The binder covers a largely helical surface of an LpdD-like chaperone-like domain-containing protein from Methanocella. Nonpolar side chains form the middle of this surface, with arginines and aspartates along one side. The binder, a 71-residue miniprotein, meets it mainly through its first helix and the N-terminal loop before it. All structures and effects on binding described here are computed, not measured.

Target sequence: MNSQIVLEKSAGRLTVRLSATRIGPDLLVVISGGAAHIGAVGAGNTCSGLASSSVITMPGHRDDRIAKDAAELLAKKFDCNCVVVVGVHYDDITPQEIKDVMIMSNSLISEMEEALRTAE

Starting binder sequence: SALNVDVSQFPDFMLFAFLDYLLQHIQGNISPEARAETIADIREMIEQFPEDKQREARQMLEDSIAEIEAN

Here is the predicted structure of the unmutated complex.
């Protein structure tokens, strides 16, 4: 059975979407918005009781901290391998709109964690 | 400041992600006046980061400013 959580939030012209898919015990999370294309891919794992992570950054994008650190945190919280893909891009984005994206993204991650715990 | 955030509601990686996006913004095609204003706002925001994270955040800002000045 392929189960997928799909969540979305909007503020003004901004929409951020999160999807989470179980792959066996492991987790694939995609965070996207706007003229979305993949900016970064983070991978987190737990090995011998320790969490670690790595990241692949695409040219011209700086989503790597979100992807890397979210993957590591979620791998620890859910005790699984976790891949986080981030691709949020809006032309002429303002500092206030950047703040709004961050607030929405944090809320979506929290909602995903709750949904994943309830499904256990 | 327009960038005021309740830092207690965010894990550290979200604060640094927010900073990274703001630094990308000041690197982009904006007026010198908007850049200076945003830099000032970022400095104020960093003062609200957890005390043990402020040094790293300031270094990120100064590196970004140096990159702008080199180009």
């Amino acid at each position: 059975m392929n189960s997928q959580i799909v969540l979305e939030k909007s503020a003004g012209r901004l929409t951020v979407r999160l999807s989470a898919t179980r792959i066996g015990p492991d987790l694939l999370v995609v965070i996207s918005g706007g003229a979305a294309h993949i900016g970064a891919v983070g991978a987190g794992n737990t090995c011998s009781g320790l969490a670690s992570s790595s990241v692949i950054t695409m040219p011209g994008h700086r989503d790597d901290r979100i992807a890397k650190d979210a993957a590591e945190l979620l791998a620890k919280k859910f005790d699984c391998n976790c891949v986080v893909v981030v691709g949020v891009h809006y032309d002429d984005i303002t500092p206030q709109e950047i703040k709004d994206v961050m607030i929405m993204s944090n809320s979506l991650i929290s909602e995903m964690e709750e949904a994943l715990r309830t499904a256990e | 400041s327009a960038l005021n955030v309740d830092v207690s509601q965010f894990p550290d990686f979200m604060l640094f992600a927010f900073l990274d996006y703001l630094l990308q913004h000041i690197q982009g095609n904006i007026s010198p006046e908007a850049r200076a204003e945003t830099i000032a706002d970022i400095r104020e925001m960093i003062e609200q980061f957890p005390e043990d994270k402020q040094r790293e955040a300031r270094q990120m800002l100064e590196d970004s400013i140096a990159e702008i000045e080199a180009n």

Each variant is made from and compared with the reference, the best design up to that point, which is initially the starting binder.

## Variant 1: N4Y

N4Y, in the binder's N-terminal loop, is expected to hurt binding severely. N4 forms a backbone hydrogen bond with target K99, whereas the tyrosine variant cannot be placed reliably on the target. A backbone bond does not in itself require asparagine, so the contacts leave the loss unexplained.

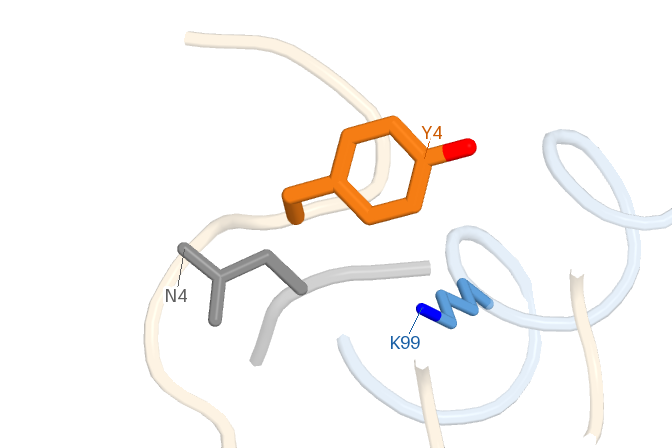
N4Y beside target K99, with the old side chain in gray, the new one in orange and target residues in blue. Here and below, any dashes link polar atoms that lie close in one sampled model; a bond that most other predictions lack is treated as absent in the text.

## Variant 2: D12E and F18Q

With D12E and F18Q, both in helix 1, predicted affinity falls sharply. D12 has no lasting contact with the target, while F18 lies against target I98, K99 and M102. No dependable complex emerges. A polar amide on that nonpolar patch is the likelier cause, although this pair cannot separate the changes.

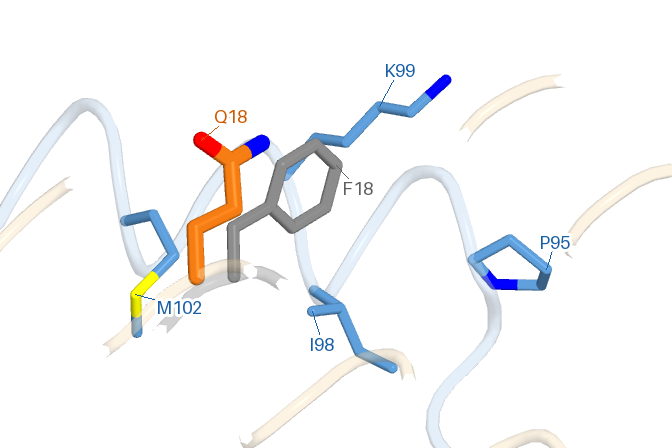
F18Q with target P95, I98, K99 and M102.

## Variant 3: A17E

A17E, in helix 1, is strongly disfavored by the calculation. The alanine methyl group rests on target I66, and with glutamate the binding mode becomes uncertain. The helix probably sits too close to the target here to accommodate a long, charged side chain.

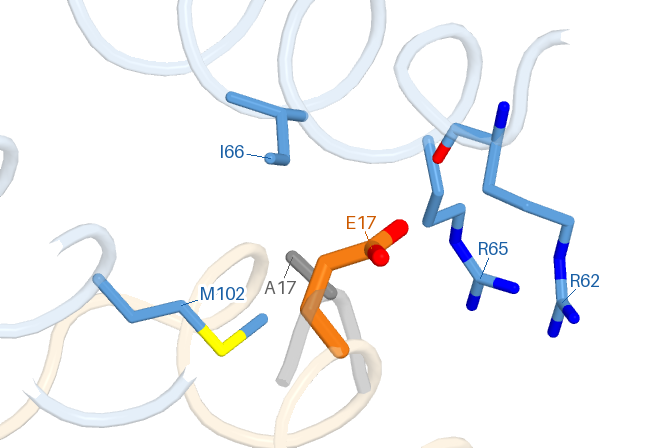
A17E with target R62, R65, I66 and M102.

## Variant 4: Q24E

Q24E, farther along helix 1, is predicted to improve binding. Both glutamine and glutamate lean against target R62, and binder Y21 now touches that arginine too. A negative charge plausibly suits this positive neighbor, although no salt bridge is seen. The variant becomes the reference.

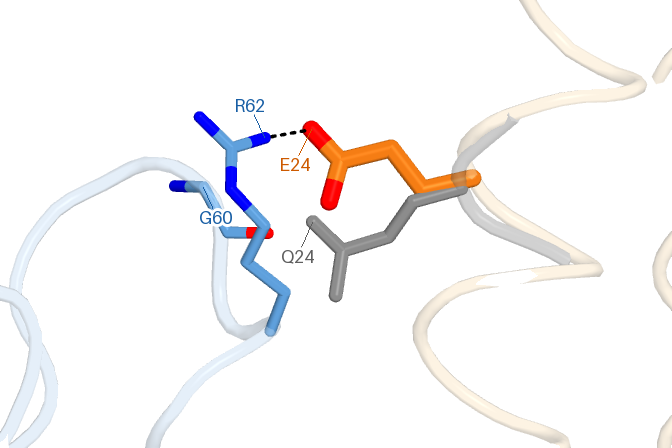
Q24E near target G60 and R62.

## Variant 5: Y21E and H25Y

For Y21E with H25Y, both in helix 1, the predicted effect is positive. Y21 hydrogen-bonds to target D63 and also touches R62, I66, I98 and M102; glutamate retains only I98 and brings a like charge near D63. At binder position 25, tyrosine keeps the contact with target P95 but gives up I98 and the hydrogen bond to the I93 backbone.

Elsewhere, binder F10 reaches target M102, and binder D20 is no longer close to the like charge of target D64. The contacts do not readily explain the gain, and neither change can be credited alone. Both are carried forward.

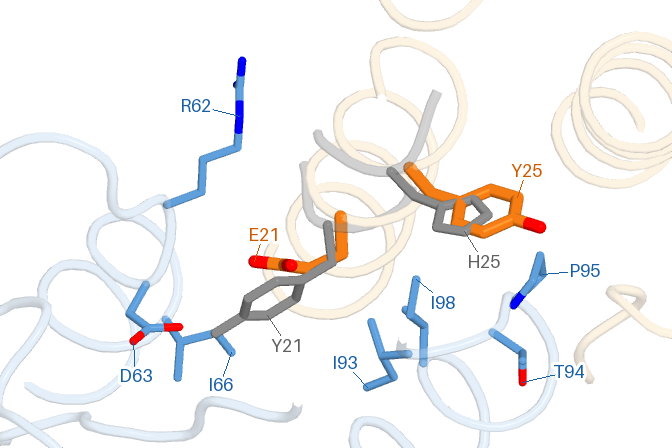
Y21E and H25Y with target R62, D63, I66, I93, P95 and I98.

## Variant 6: D20E and L22Q

Combining D20E and L22Q in helix 1 is expected to hurt considerably. In the reference, D20 forms a salt bridge with target R65, and L22 covers target P95 and I98. The variant has no trustworthy placement. Glutamate preserves the charge while glutamine removes a hydrocarbon surface, making L22Q the more probable culprit, though the longer acid may also fit poorly.

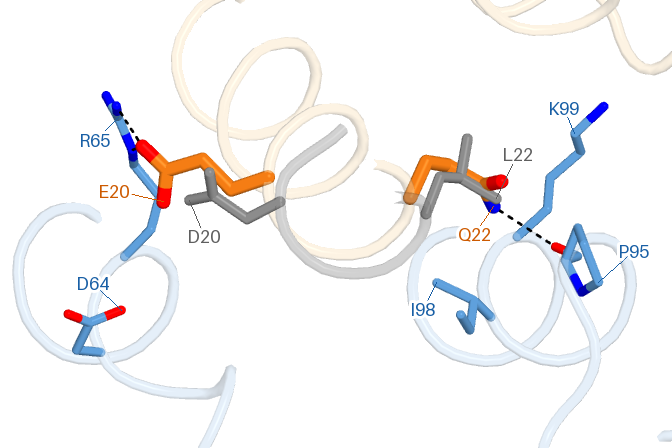
L22Q and D20E with target D64, R65, P95, I98 and K99.

## Variant 7: F18Q

F18Q on its own has a strongly negative predicted effect. Of the target residues under the phenylalanine ring, glutamine holds M102 but loses I98 and K99. The backbone hydrogen bond between binder Q9 and target N106 also disappears. This change therefore suffices for a large loss without D12E, presumably because an amide covers nonpolar surface poorly.

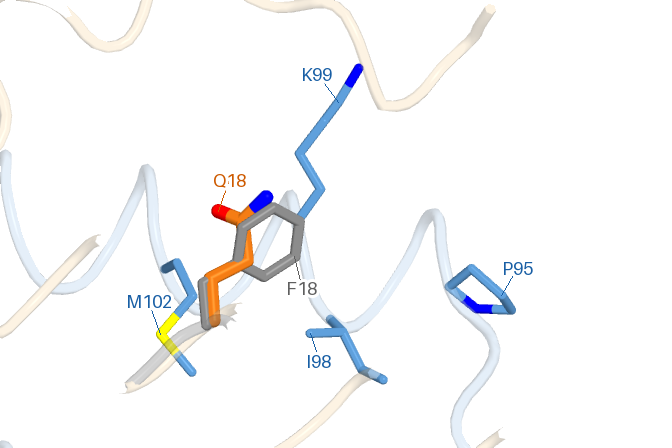
F18Q with target P95, I98, K99 and M102.

## Variant 8: F10Y and F13R

When F10Y in the loop accompanies F13R in helix 1, predicted affinity falls steeply. Tyrosine keeps the contacts of F10 with target M102, I103 and N106. Arginine stays against target D69 and forms salt bridges with D69 and E72, but leaves A70, and binder Q9 loses its bond to target N106. Exposed ion pairs may be poor compensation for aromatic packing, although the added hydroxyl at position 10 could also contribute.

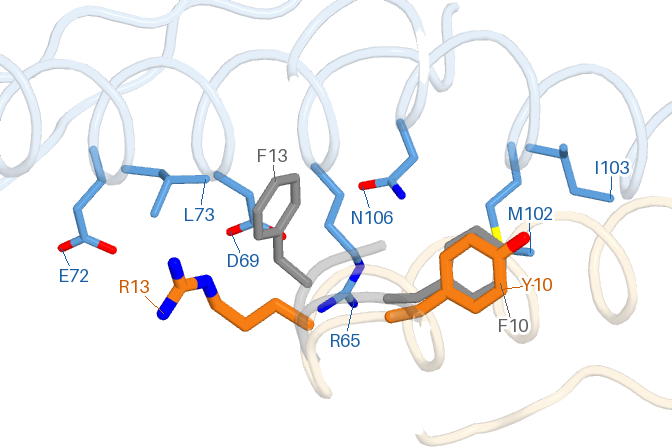
F13R and F10Y with target D69, E72, L73, M102, I103 and N106.

## Variant 9: F16D

F16D, in helix 1, is predicted to impair binding. The phenylalanine lies along target R65. Aspartate maintains that contact and adds a salt bridge, but also approaches the negative target D69, while binder A2 and Q9 lose backbone hydrogen bonds to target K99 and N106. With opposite charges so close together on the target, a neutral ring may be the better partner.

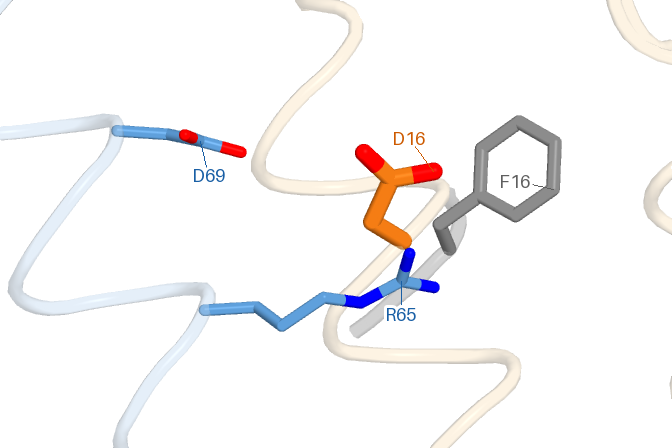
F16D with target R65 and D69.

## Variant 10: F16D and E21F

The calculation strongly disfavors F16D paired with E21F in the same helix. This time D16 sits near target D69 without engaging R65. F21 removes the like charge beside target D63 and adds M102 to its contact with I98, yet the same loop hydrogen bonds are lost as in variant 9. Since the penalty exceeds that of F16D alone, a ring at position 21 appears unhelpful in this background, despite its extra packing.

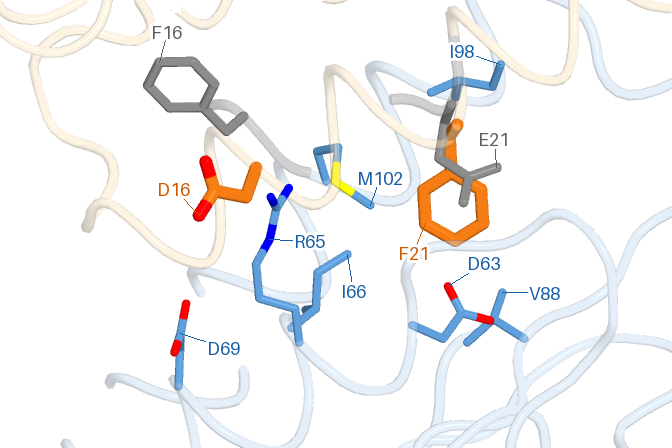
E21F and F16D with target D63, R65, D69, I98 and M102.

## Variant 11: F10L and A17S

F10L in the loop, together with A17S in helix 1, is expected to help. Leucine stays on target M102 and I103 but no longer reaches N106. Serine keeps the contact with target I66, adds R65 and hydrogen-bonds to the I66 backbone. Unlike glutamate, it is presumably small enough to fit this close approach.

The loop's contacts also change: binder L3 gains target Q96 and K99, and binder N4 forms a backbone hydrogen bond with Q96, while those from binder A2 and Q9 are lost. The share of each change is unknown, and both enter the reference.

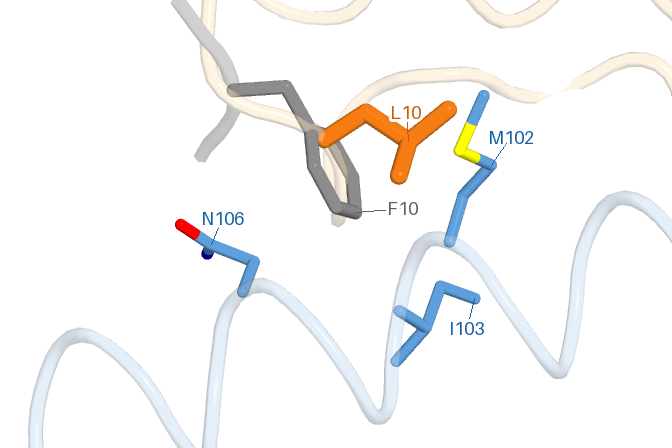
F10L with target M102, I103 and N106.

## Variant 12: P11L

P11L, just before helix 1, is predicted to impair binding greatly. Proline touches target N106, and with leucine no convincing arrangement of the complex is found. Proline restricts the backbone, so it may hold the junction between loop and helix in a suitable shape.

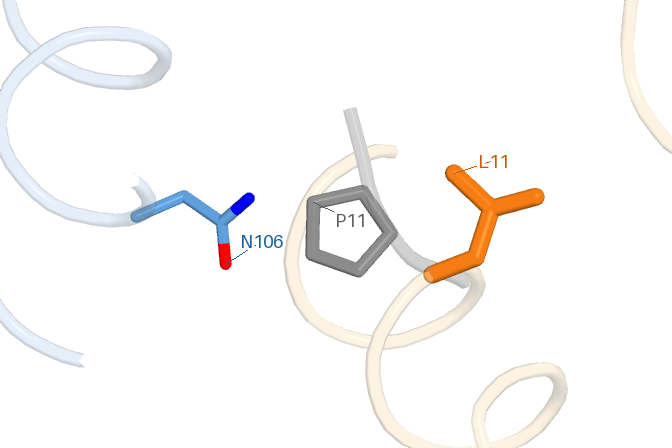
P11L, laid onto the reference pose, beside target N106.

## Variant 13: Q9Y and F16E

For Q9Y in the loop plus F16E in helix 1, the predicted effect is negative. Q9 rests against target I103, whereas tyrosine only grazes I103 and N106. E16 keeps the contact with target R65 and adds a salt bridge but, like aspartate, comes close to D69. Binder N4 loses its backbone bonds to target Q96 and K99. The result is consistent with an acid being unsuitable at position 16, though Q9Y may share the blame.

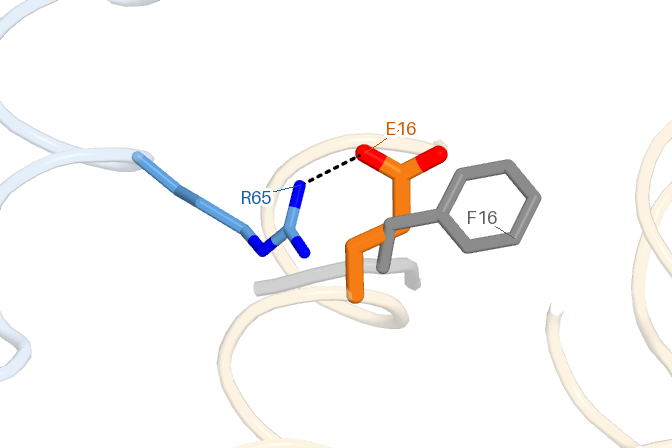
F16E beside target R65.

## Variant 14: Q9L

With the loop change Q9L alone, predicted affinity drops substantially. The contact with target I103 gives way to a backbone hydrogen bond with N106, and the binder shifts on the target. Binder L3 parts from target Q96, and binder S17 and D20 no longer pack against R65. The cost thus seems to be spread across the interface, though why leucine causes the shift is unclear.

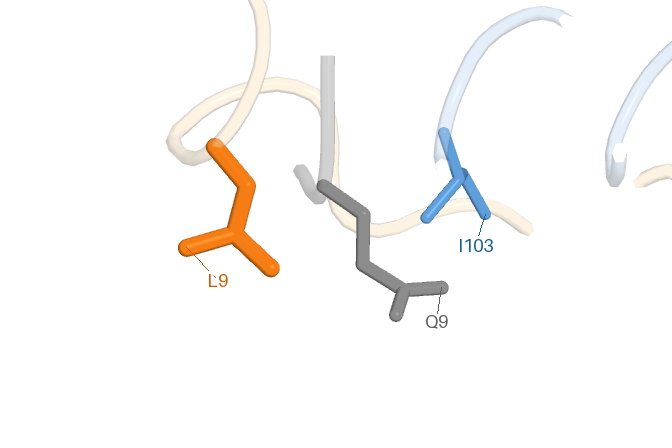
Q9L beside target I103.

## Variant 15: L10F and F18G

L10F in the loop and F18G in helix 1 are together expected to hurt badly. Phenylalanine at position 10 regains target N106 alongside M102 and I103. Glycine, however, loses target K99 and scarcely reaches I98 and M102, and binder N4 and D6 lose backbone bonds to target Q96 and K99. Earlier references carried F10, so F18G is the likelier cause, as it strips away the ring and may destabilize the helix.

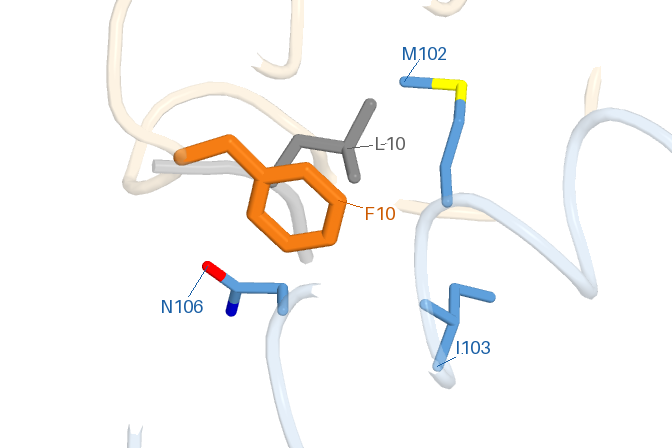
L10F with target M102, I103 and N106.

## Variant 16: F13H and F18M

The helix 1 pair F13H and F18M is heavily disfavored by the calculation. F13 spans target D69, A70 and L73, but the smaller, more polar histidine touches only D69. Methionine retains target K99 and M102 and loses I98. A new salt bridge between binder E24 and target R62 apparently cannot offset the reduced nonpolar coverage and the loss of the backbone bonds from binder N4.

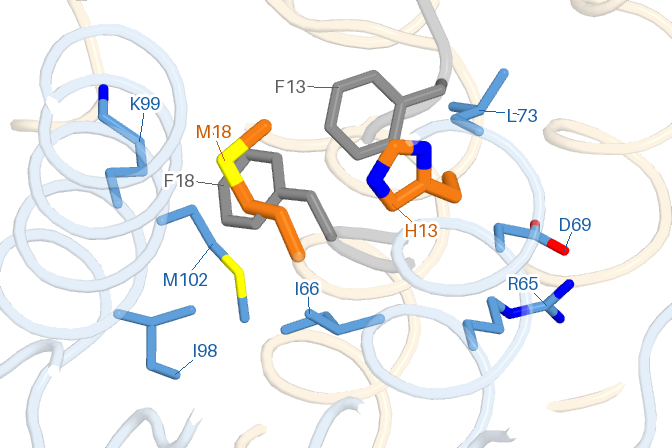
F13H and F18M with target D69, L73, I98, K99 and M102.

## Variant 17: D20V and M60I

D20V in helix 1, combined with M60I in helix 3, lowers predicted affinity. Valine abandons both the packing and the salt bridge that D20 makes with target R65, while binder position 60 only brushes R65 with either side chain. Binder E24 and E56 gain salt bridges to target R62 and R65, respectively, but the loop loses its hold on target Q96. Removal of the aspartate is the more plausible cause.

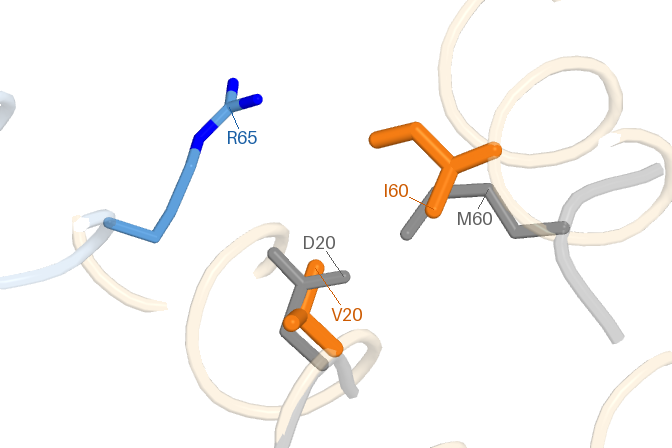
D20V and M60I around target R65.

## Variant 18: F18M

F18M by itself is expected to hurt. Methionine again touches target K99 and M102 but not I98, and binder N4 loses its backbone bonds. The penalty is milder than glutamine incurred against an earlier reference, suggesting that a flexible nonpolar chain partly substitutes for the ring. It is also milder than in variant 16, which implies an additional cost from F13H there.

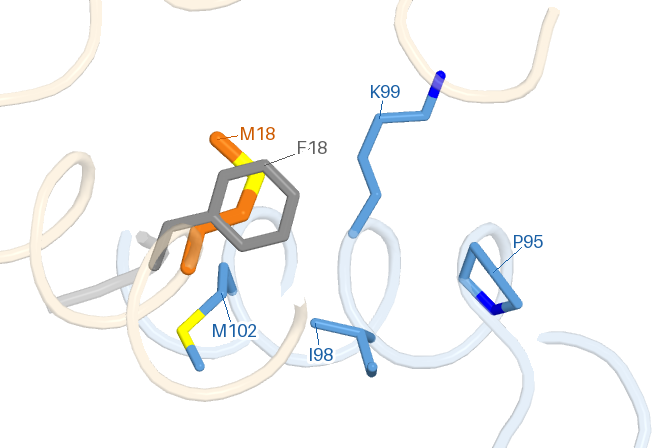
F18M with target P95, I98, K99 and M102.

## Variant 19: L10F and E21R

L10F in the loop with E21R in helix 1 leaves predicted affinity essentially unchanged. Phenylalanine recovers target N106. Arginine keeps target I98, adds R62 and replaces the like-charge encounter with D63 by a salt bridge. The loop trades its contacts with target Q96 for others at K99 and N106. The changes may offset each other or may each matter little, and the reference is retained.

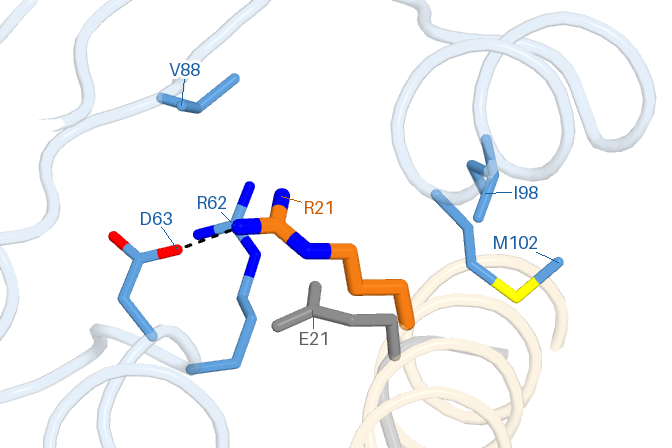
E21R with target R62, D63, I98 and M102.

## Final design and preferences of the target

The best design is variant 11, which carries F10L, A17S, Y21E, Q24E and H25Y. It is predicted to bind far better than the starting binder, and its interface is modelled with confidence.

Final binder sequence: SALNVDVSQLPDFMLFSFLDELLEYIQGNISPEARAETIADIREMIEQFPEDKQREARQMLEDSIAEIEAN

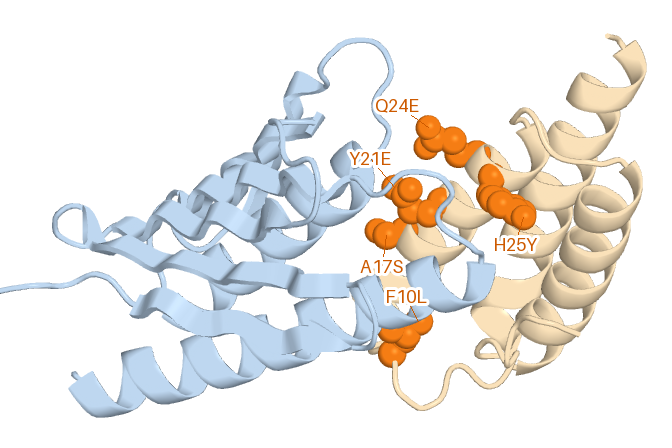
The whole final complex, with the target in pale blue, the binder in pale orange and side chains that differ from the start as orange spheres.

The predictions favor nonpolar coverage of the target's helices. The clearest case is binder F18 over target I98, K99 and M102, where even methionine falls short. The binder also keeps F13 on target D69, A70 and L73, L22 on P95 and I98, and the untested M14 across I66, M102, S105 and N106. Binder position 10 accepts leucine or phenylalanine, while position 17 suits a small residue such as alanine or serine.

On the charged side, the predictions favor an acid at binder position 24 beside target R62, and probably aspartate at 20 and a neutral ring at 16 beside R65. Binder position 21 accommodates either charge in the combinations tried, with tyrosine at 25 against target P95. In the binder's loop, N4, Q9 and P11 are best retained.

The changes to avoid, according to these calculations, are polar or smaller replacements for the central hydrophobic residues, a long charged side chain at binder position 17, and salt bridges gained at the expense of aromatic packing.